Q: How can a small protein grip a helical surface where greasy side chains lie among charged ones, which are costly to shield from water? The target is a bacterial helix-turn-helix transcriptional regulator, and the binder is a 70-residue minibinder.

Target sequence: MENFHHTGGCPIRDVLSKLGDKWTMLIMVTLKTNGTMRFCDIQKTIGDISQRMLTVTLRSLETDGLVIRKVYAEVPPRVEYSLTEMGHSLMPHIESLVGWALEHMADILERRGVQQEVD

Starting binder: SRKNRKILRAGEKVVVKFLGEEKLQELVEKLKKAENLFEGLKIYYKALKKKSPEAARTFALPILAAMFEQ

Predicted starting complex, target first:
């Protein structure tokens, strides 16, 4: 049972935190770019993600409805991943935020003294 | 740095796709005057945005992915 201080947590913040998660973003970009993929092909494409991290992140994305996991009854079973309609609907917003950053980040870094965030 | 060069190369691929190799060379000369990575990326982004909204959108995700790589 949630304690009293956490009852009013912010679901919007929870969704937005995924935008800052490296593995979440890389997996979503990979699926957007390549379409439906098997686990091993996702791992190879990203390159430096562990099997454990890919598993945990795909489960999180599936739970939130951003990725769908399809199991085909073969021997052995074939498992594929793709973005859902909800997952696809999120991508233009990510693209827009990156575009905003590309237009403004130089000014932001100048205001910060330029040396901390670019390296 | 190596990371910055890798990020710019991801951007170059998109520039070639939408604007061609000749335009890329023109933009690269402007990049020599850029004081940091984000000024350089802005040069590519603005050229793509002038071409079409699709070109600008296509630039965003490869750049994001390259920035997250180690």
């Amino acid at each position: 049972m949630e304690n009293f201080h956490h009852t009013g947590g912010c679901p919007i913040r929870d969704v937005l935190s995924k935008l800052g998660d490296k593995w979440t973003m890389l997996i979503m970009v990979t699926l957007k770019t390549n379409g439906t993929m098997r686990f091993c092909d996702i791992q190879k494409t990203i390159g430096d993600i562990s099997q454990r991290m890919l598993t945990v992140t795909l489960r999180s994305l599936e739970t939130d409805g951003l990725v769908i996991r399809k199991v085909y009854a073969e021997v052995p079973p074939r498992v594929e991943y793709s973005l859902t309609e909800m997952g696809h609907s999120l991508m233009p917003h990510i693209e827009s935020l990156v575009g905003w950053a590309l237009e403004h980040m130089a000014d932001i870094l100048e205001r910060r003294g330029v040396q901390q965030e670019v390296d | 740095s190596r990371k910055n060069r890798k990020i710019l190369r991801a951007g170059e691929k998109v520039v070639v796709k939408f604007l061609g190799e000749e335009k890329l060379q023109e933009l690269v000369e402007k990049l020599k005057k850029a004081e940091n990575l984000f000024e350089g990326l802005k040069i590519y982004y603005k050229a793509l945005k002038k071409k079409s909204p699709e070109a600008a959108r296509t630039f965003a995700l490869p750049i994001l992915a390259a920035m997250f790589e180690q």

A: It has to match both shape and charge. The structures and the direction of every binding change come from computation, with no measurement to confirm them. Each design makes substitutions in the best binder so far, called the reference, and is compared with it.

Q: What does tryptophan in place of Phe59 do?

A: It is predicted to diminish binding greatly. Phe59, in the binder's fourth helix, rests against target Leu102. The larger ring may not fit there, but the design cannot be placed reliably on the target.

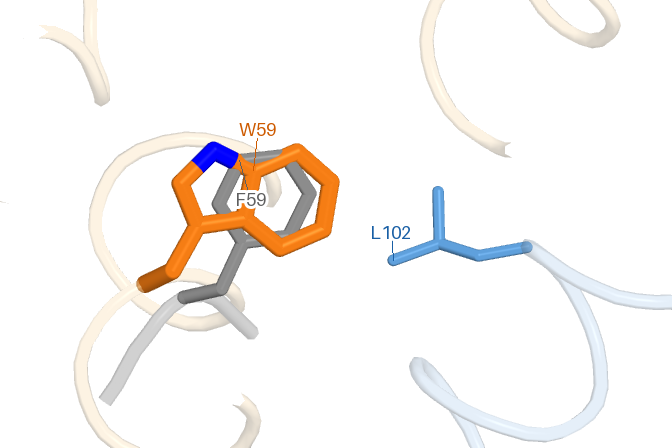
Tryptophan (orange) in place of Phe59 (gray), overlaid on the reference pose, with target Leu102 (blue). The close-ups each come from a single predicted structure, whose polar contacts are dashed; the description keeps to bonds found in a majority of the models.

Q: And tyrosine in place of Arg57?

A: The predicted effect is negative. Arg57, also in helix 4, lies against target Glu95. Losing a positive charge beside that acid may matter, though the tyrosine design has no dependable bound structure.

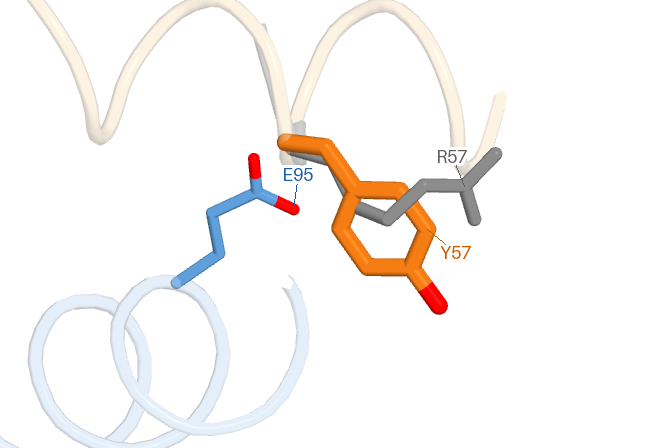
Tyrosine in place of Arg57, overlaid on the reference pose beside target Glu95.

Q: What about lysine in place of Glu35 with arginine in place of Lys42?

A: The pair is predicted to boost binding greatly, and this design becomes the reference. Loop position 35 makes no lasting target contact with either side chain. In helix 3, Lys42 only grazes target Leu102 and Glu103, whereas Arg42 lies against Glu103, hydrogen-bonds to its backbone and forms a salt bridge with target Asp107. Arginine's broad charged tip can engage several partners at once, a likely explanation, although the substitutions are not separated.

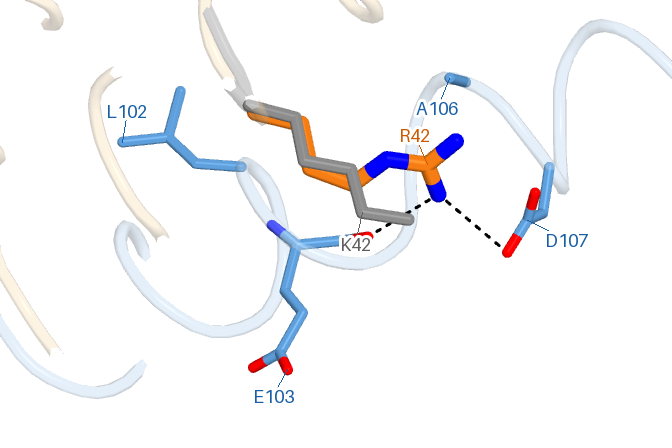
Arginine in place of Lys42, with target Leu102, Glu103, Ala106 and Asp107.

Q: How does lysine in place of Arg42 fare alongside tyrosine in place of Arg57?

A: It is predicted to be strongly deleterious. The design gives up the arginine linking target Glu103 and Asp107, plus Arg57's faint contact with target Glu95. No trustworthy complex emerges to show what the replacements do.

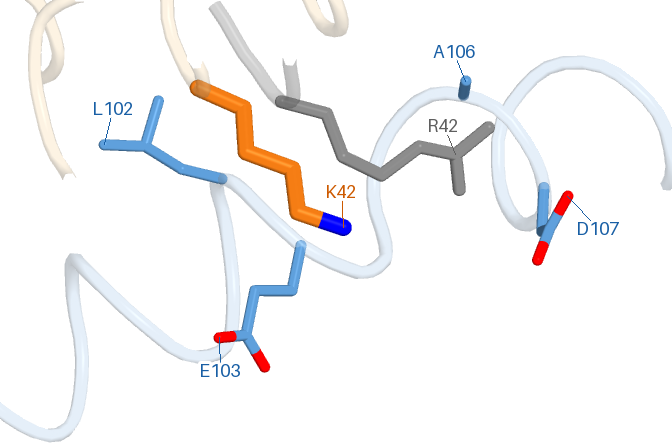
Lysine in place of Arg42, near target Glu103 and Asp107.

Q: Suppose we have isoleucine in place of Asn36 and arginine in place of Phe38?

A: The predicted effect is strongly negative. Loop residue Asn36 just brushes target Ala106, but Phe38 in helix 3 covers target Met105, Ala106 and Leu109. A charge probably suits that nonpolar patch poorly, though the new arrangement is uncertain and either substitution could contribute.

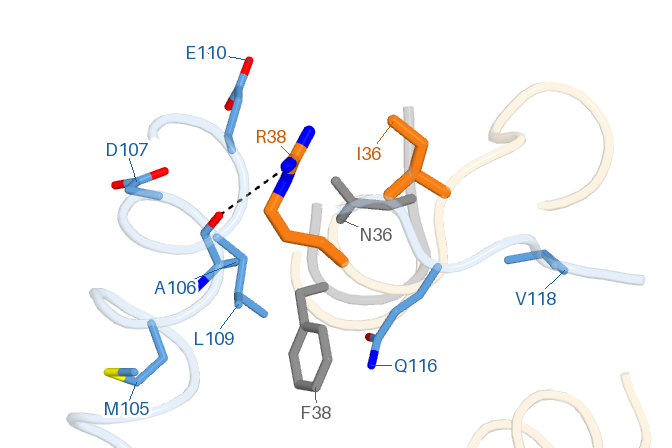
Isoleucine in place of Asn36 and arginine in place of Phe38, near target Met105, Ala106 and Leu109.

Q: What happens with leucine in place of Phe68?

A: It is predicted to boost binding greatly and is carried into the reference. Near the end of helix 4, Phe68 contacts target Lys22, Met25 and Leu26. Leucine keeps the backbone hydrogen bond to Lys22 and the packing against Leu26. It may fit more comfortably than a rigid ring, but the contacts alone do not explain the gain.

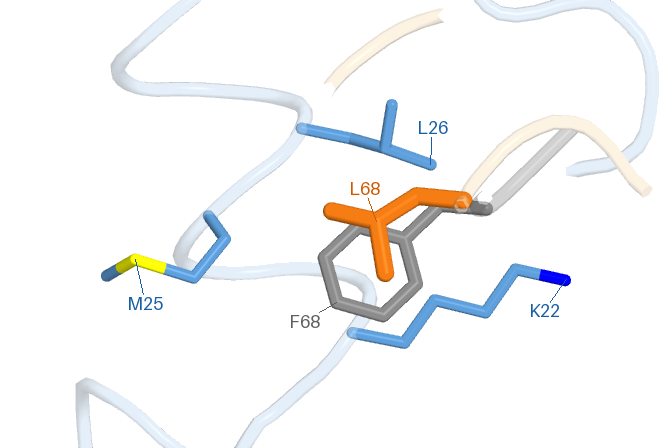
Leucine in place of Phe68, with target Lys22, Met25 and Leu26.

Q: And threonine in place of Asn36 with lysine in place of Arg42?

A: This design is predicted to diminish binding. Position 36 still only skims target Ala106. Lys42 retains the packing and backbone hydrogen bond with target Glu103 but lacks the salt bridge to target Asp107, which suggests that the bridge matters.

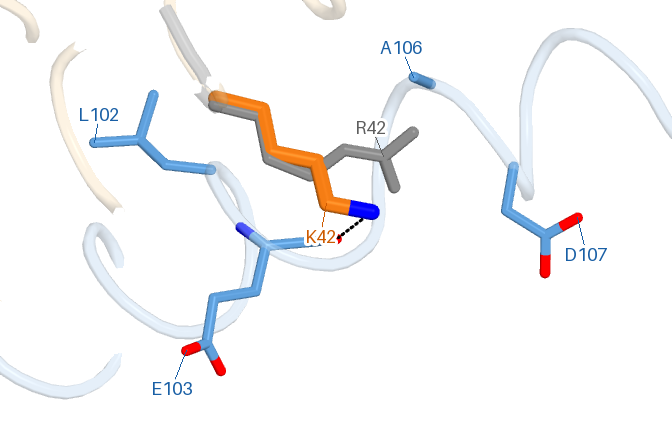
Lysine in place of Arg42, with target Leu102, Glu103, Ala106 and Asp107.

Q: What comes of arginine in place of Lys46 and lysine in place of Glu69?

A: Together they are predicted to be beneficial, and both enter the reference. In helix 3, Lys46 hardly reaches target Glu103, while Arg46 rests on it and forms a salt bridge. In helix 4, Glu69 grazes target Leu26 and Thr45, while Lys69 lies along target Leu26 and Ile46 and hydrogen-bonds to the Thr45 backbone. Lysine offers both a hydrocarbon stem and a hydrogen-bond donor, but either substitution could supply the gain.

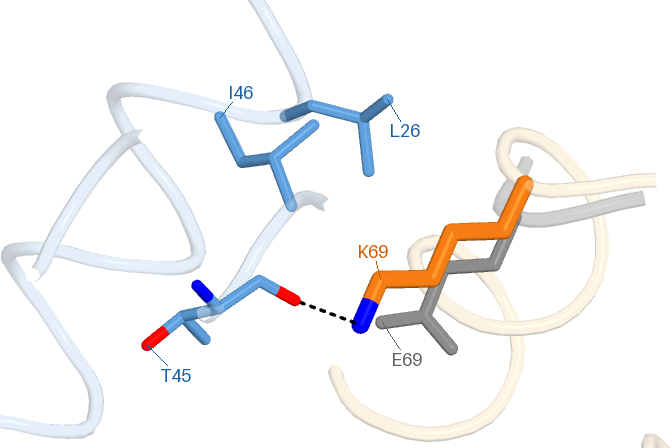
Lysine in place of Glu69, with target Leu26, Thr45 and Ile46.

Q: What does alanine in place of Arg42 do?

A: It is predicted to diminish binding sharply. Alanine merely brushes target Leu102, losing the links to target Glu103 and Asp107. Binder Arg46 also lets go of Glu103, although binder Tyr45 now touches it. This isolates the importance of Arg42, which may also help position Arg46.

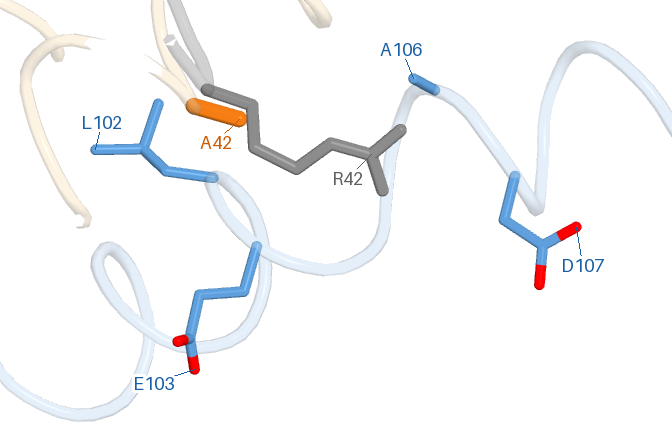
Alanine in place of Arg42, near target Leu102, Glu103 and Asp107.

Q: How about methionine in place of Ala60 with aspartate in place of Leu64?

A: The predicted effect is strongly negative. In helix 4, Met60 keeps alanine's contacts with target Glu95 and Val98 and adds target Gly99. Asp64 meets Val98 as leucine does, and binder Arg46 loses its packing against target Glu103. Burying a carboxylate against valine is probably costly, though crowding by methionine is also possible.

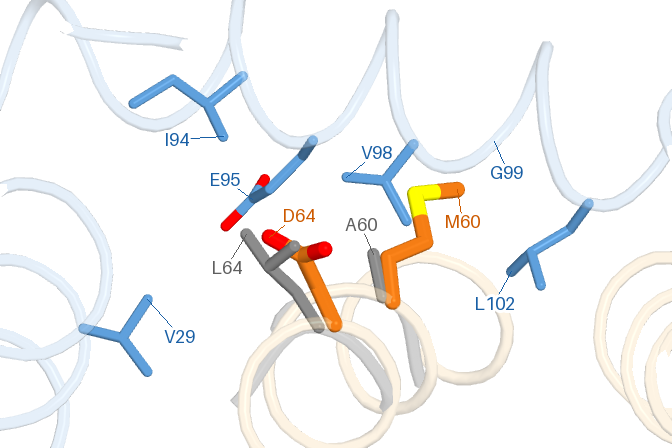
Methionine in place of Ala60 and aspartate in place of Leu64, near target Glu95, Val98 and Gly99.

Q: And glutamate in place of Arg42 with histidine in place of Leu61?

A: The combination is predicted to be deleterious. Glu42 lies against target Leu102 and Glu103 without arginine's hydrogen bond or salt bridge. Leu61 in helix 4 contacts target Val29, Met91 and Glu95; histidine trades the first two for target Lys32 and hydrogen-bonds to Glu95. Binder Tyr45 and Leu64 pick up target Glu103 and Val29, respectively. The remaining packing may explain why this costs less than alanine at 42.

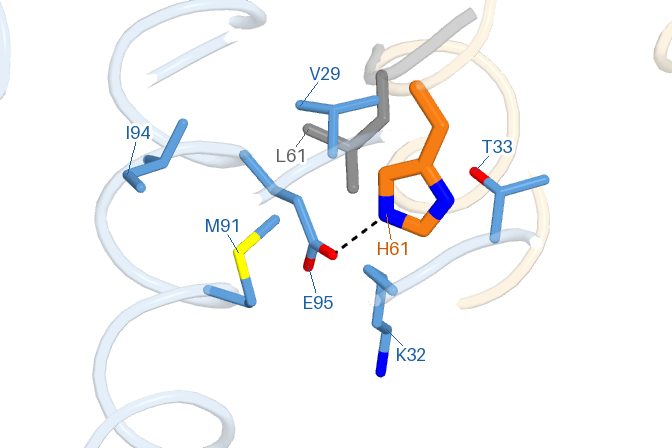
Histidine in place of Leu61, near target Val29, Lys32, Met91 and Glu95.

Q: What follows from histidine in place of Arg46 and threonine in place of Phe59?

A: They are predicted to diminish binding greatly. The reference pairs Arg46 with target Glu103 and Phe59 with target Leu102. Shorter, mostly uncharged histidine and small threonine plausibly serve neither partner well, but the modelled placement is too uncertain to tell.

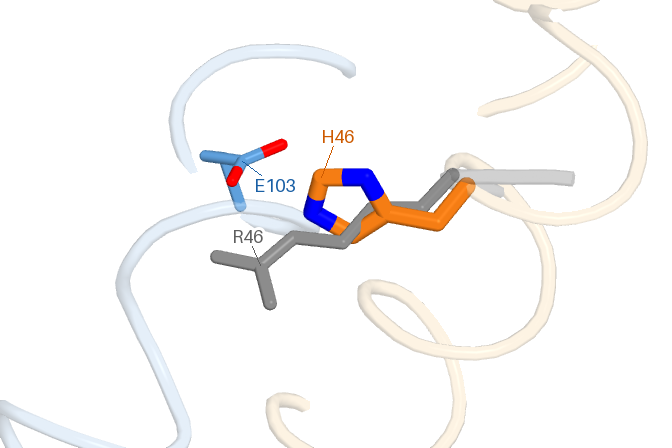
Histidine in place of Arg46, overlaid on the reference pose beside target Glu103.

Q: What about methionine in place of Lys69?

A: It is predicted to be about neutral, so the reference keeps lysine. Methionine stays against target Leu26 but loses target Ile46 and the hydrogen bond to target Thr45. Those contacts therefore seem to add little, or methionine compensates for them.

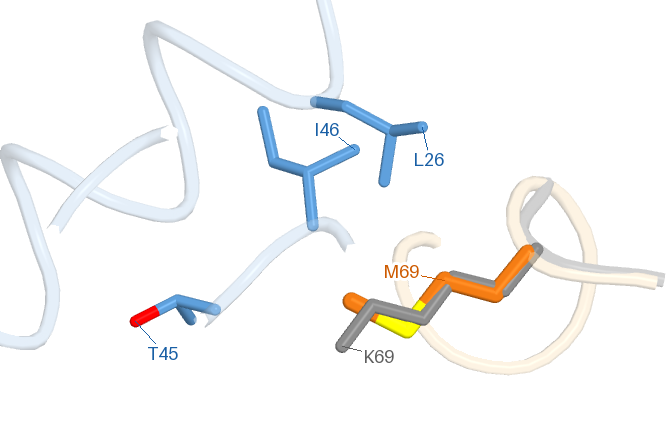
Methionine in place of Lys69, with target Leu26, Thr45 and Ile46.

Q: Suppose there is tyrosine in place of Phe38 and isoleucine in place of Ala65?

A: Their predicted effect is negative. Tyr38 keeps the contacts with target Met105, Ala106 and Leu109. In helix 4, Ala65 skims target Leu26 and Val29, whereas Ile65 presses on Val29, and binder Lys69 loses contact with Leu26. The added bulk or the new hydroxyl could be responsible.

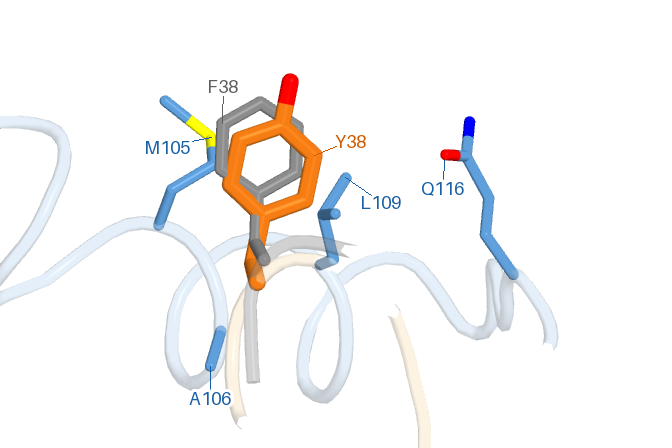
Tyrosine in place of Phe38, near target Met105, Ala106 and Leu109.

Q: How do lysine in place of Tyr45 and leucine in place of Lys69 fare?

A: They are predicted to be highly deleterious. Tyr45 in helix 3 covers target Gly99 and Leu102, and Lys69 reaches target Leu26, Thr45 and Ile46; their replacements cannot be located with confidence. Since position 69 tolerates methionine, losing the tyrosine ring is the likelier cause.

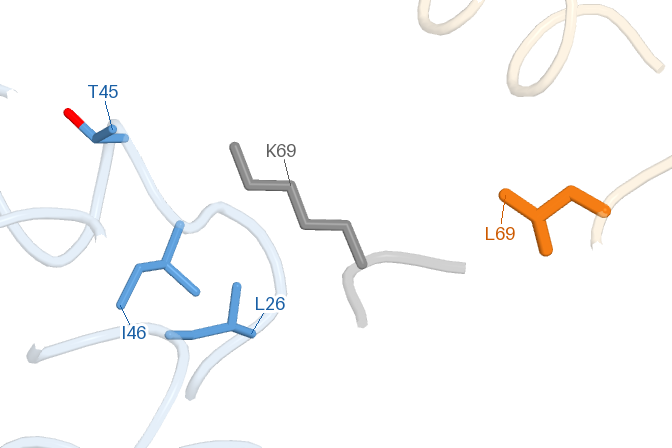
Leucine in place of Lys69, overlaid on the reference pose with target Leu26, Thr45 and Ile46.

Q: And histidine in place of Lys49 with tyrosine in place of Leu61?

A: This design is predicted to diminish binding greatly. In helix 3, His49 loses lysine's salt bridge to target Glu103. Tyr61 keeps leucine's partners, adds target Lys32 and hydrogen-bonds to target Glu95. Meanwhile binder Arg46 and Ala60 lose their packing against Glu103 and Glu95, respectively. The new contacts apparently cannot offset these losses.

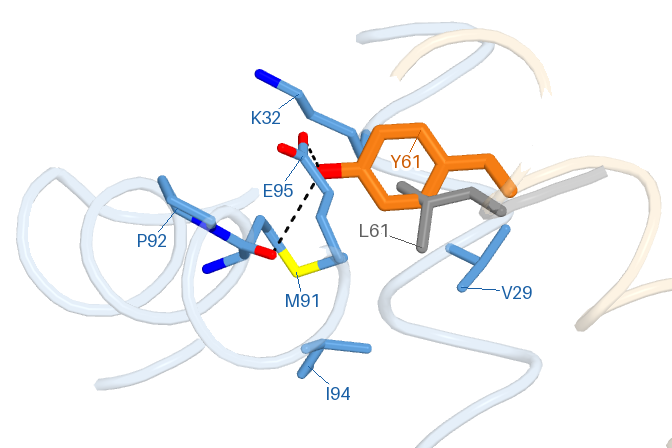
Tyrosine in place of Leu61, near target Val29, Lys32, Met91 and Glu95.

Q: What happens with alanine in place of Gly40 and glycine in place of Ser52?

A: The predicted effect is strongly negative. Neither position 40 in helix 3 nor loop position 52 holds a target contact, before or after. Yet the binder shifts, and its Arg46 loses packing against target Glu103. Altered internal packing or loop flexibility may be the cause; direct contacts do not explain it.

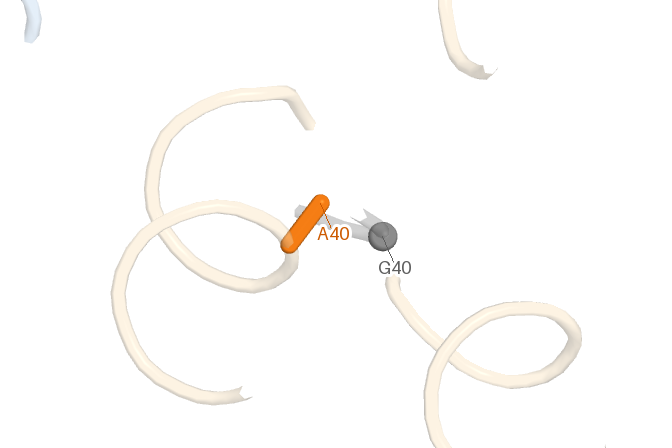
Alanine in place of Gly40, with the reference binder overlaid on the new pose and no target residue near enough to draw.

Q: Which design ranks best overall?

A: It has lysine in place of Glu35, arginine in place of both Lys42 and Lys46, leucine in place of Phe68 and lysine in place of Glu69. Together these are predicted to boost binding greatly over the start, with a confidently modelled interface.

Its sequence: SRKNRKILRAGEKVVVKFLGEEKLQELVEKLKKAKNLFEGLRIYYRALKKKSPEAARTFALPILAAMLKQ

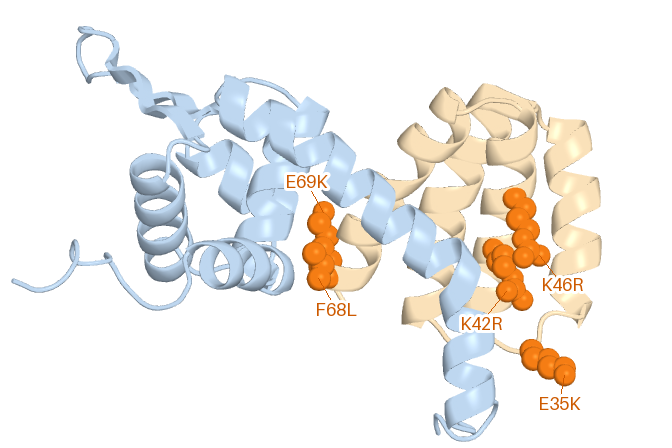
The whole complex, with the target pale blue, the binder pale orange and side chains that differ from the start as orange spheres.

Q: So what does this target want from a binder?

A: The predictions favor nonpolar packing from two helices, bordered by positive charge. On binder helix 3, they favor arginine at 42 to link target Glu103 and Asp107, with binder Arg46 and Lys49 also pairing with Glu103. Binder Phe38 covers target Met105, Ala106 and Leu109, while binder Leu41, Tyr45 and Phe59 surround target Leu102.

Along helix 4, they favor arginine over tyrosine at 57, a small alanine at 60, and leucines at 61 and 64 against the target's Val29, Met91, Glu95 and Val98 region. Leucine outranks phenylalanine at 68, and in the best design it meets target Lys22, Met25 and Leu26. Position 69 accepts lysine or methionine.

They disfavor alanine at 42 and tryptophan at 59. Paired substitutions argue, less directly, against charges at 38, 45 or 64, polar rings at 61, and altering binder Gly40 and Ser52 together.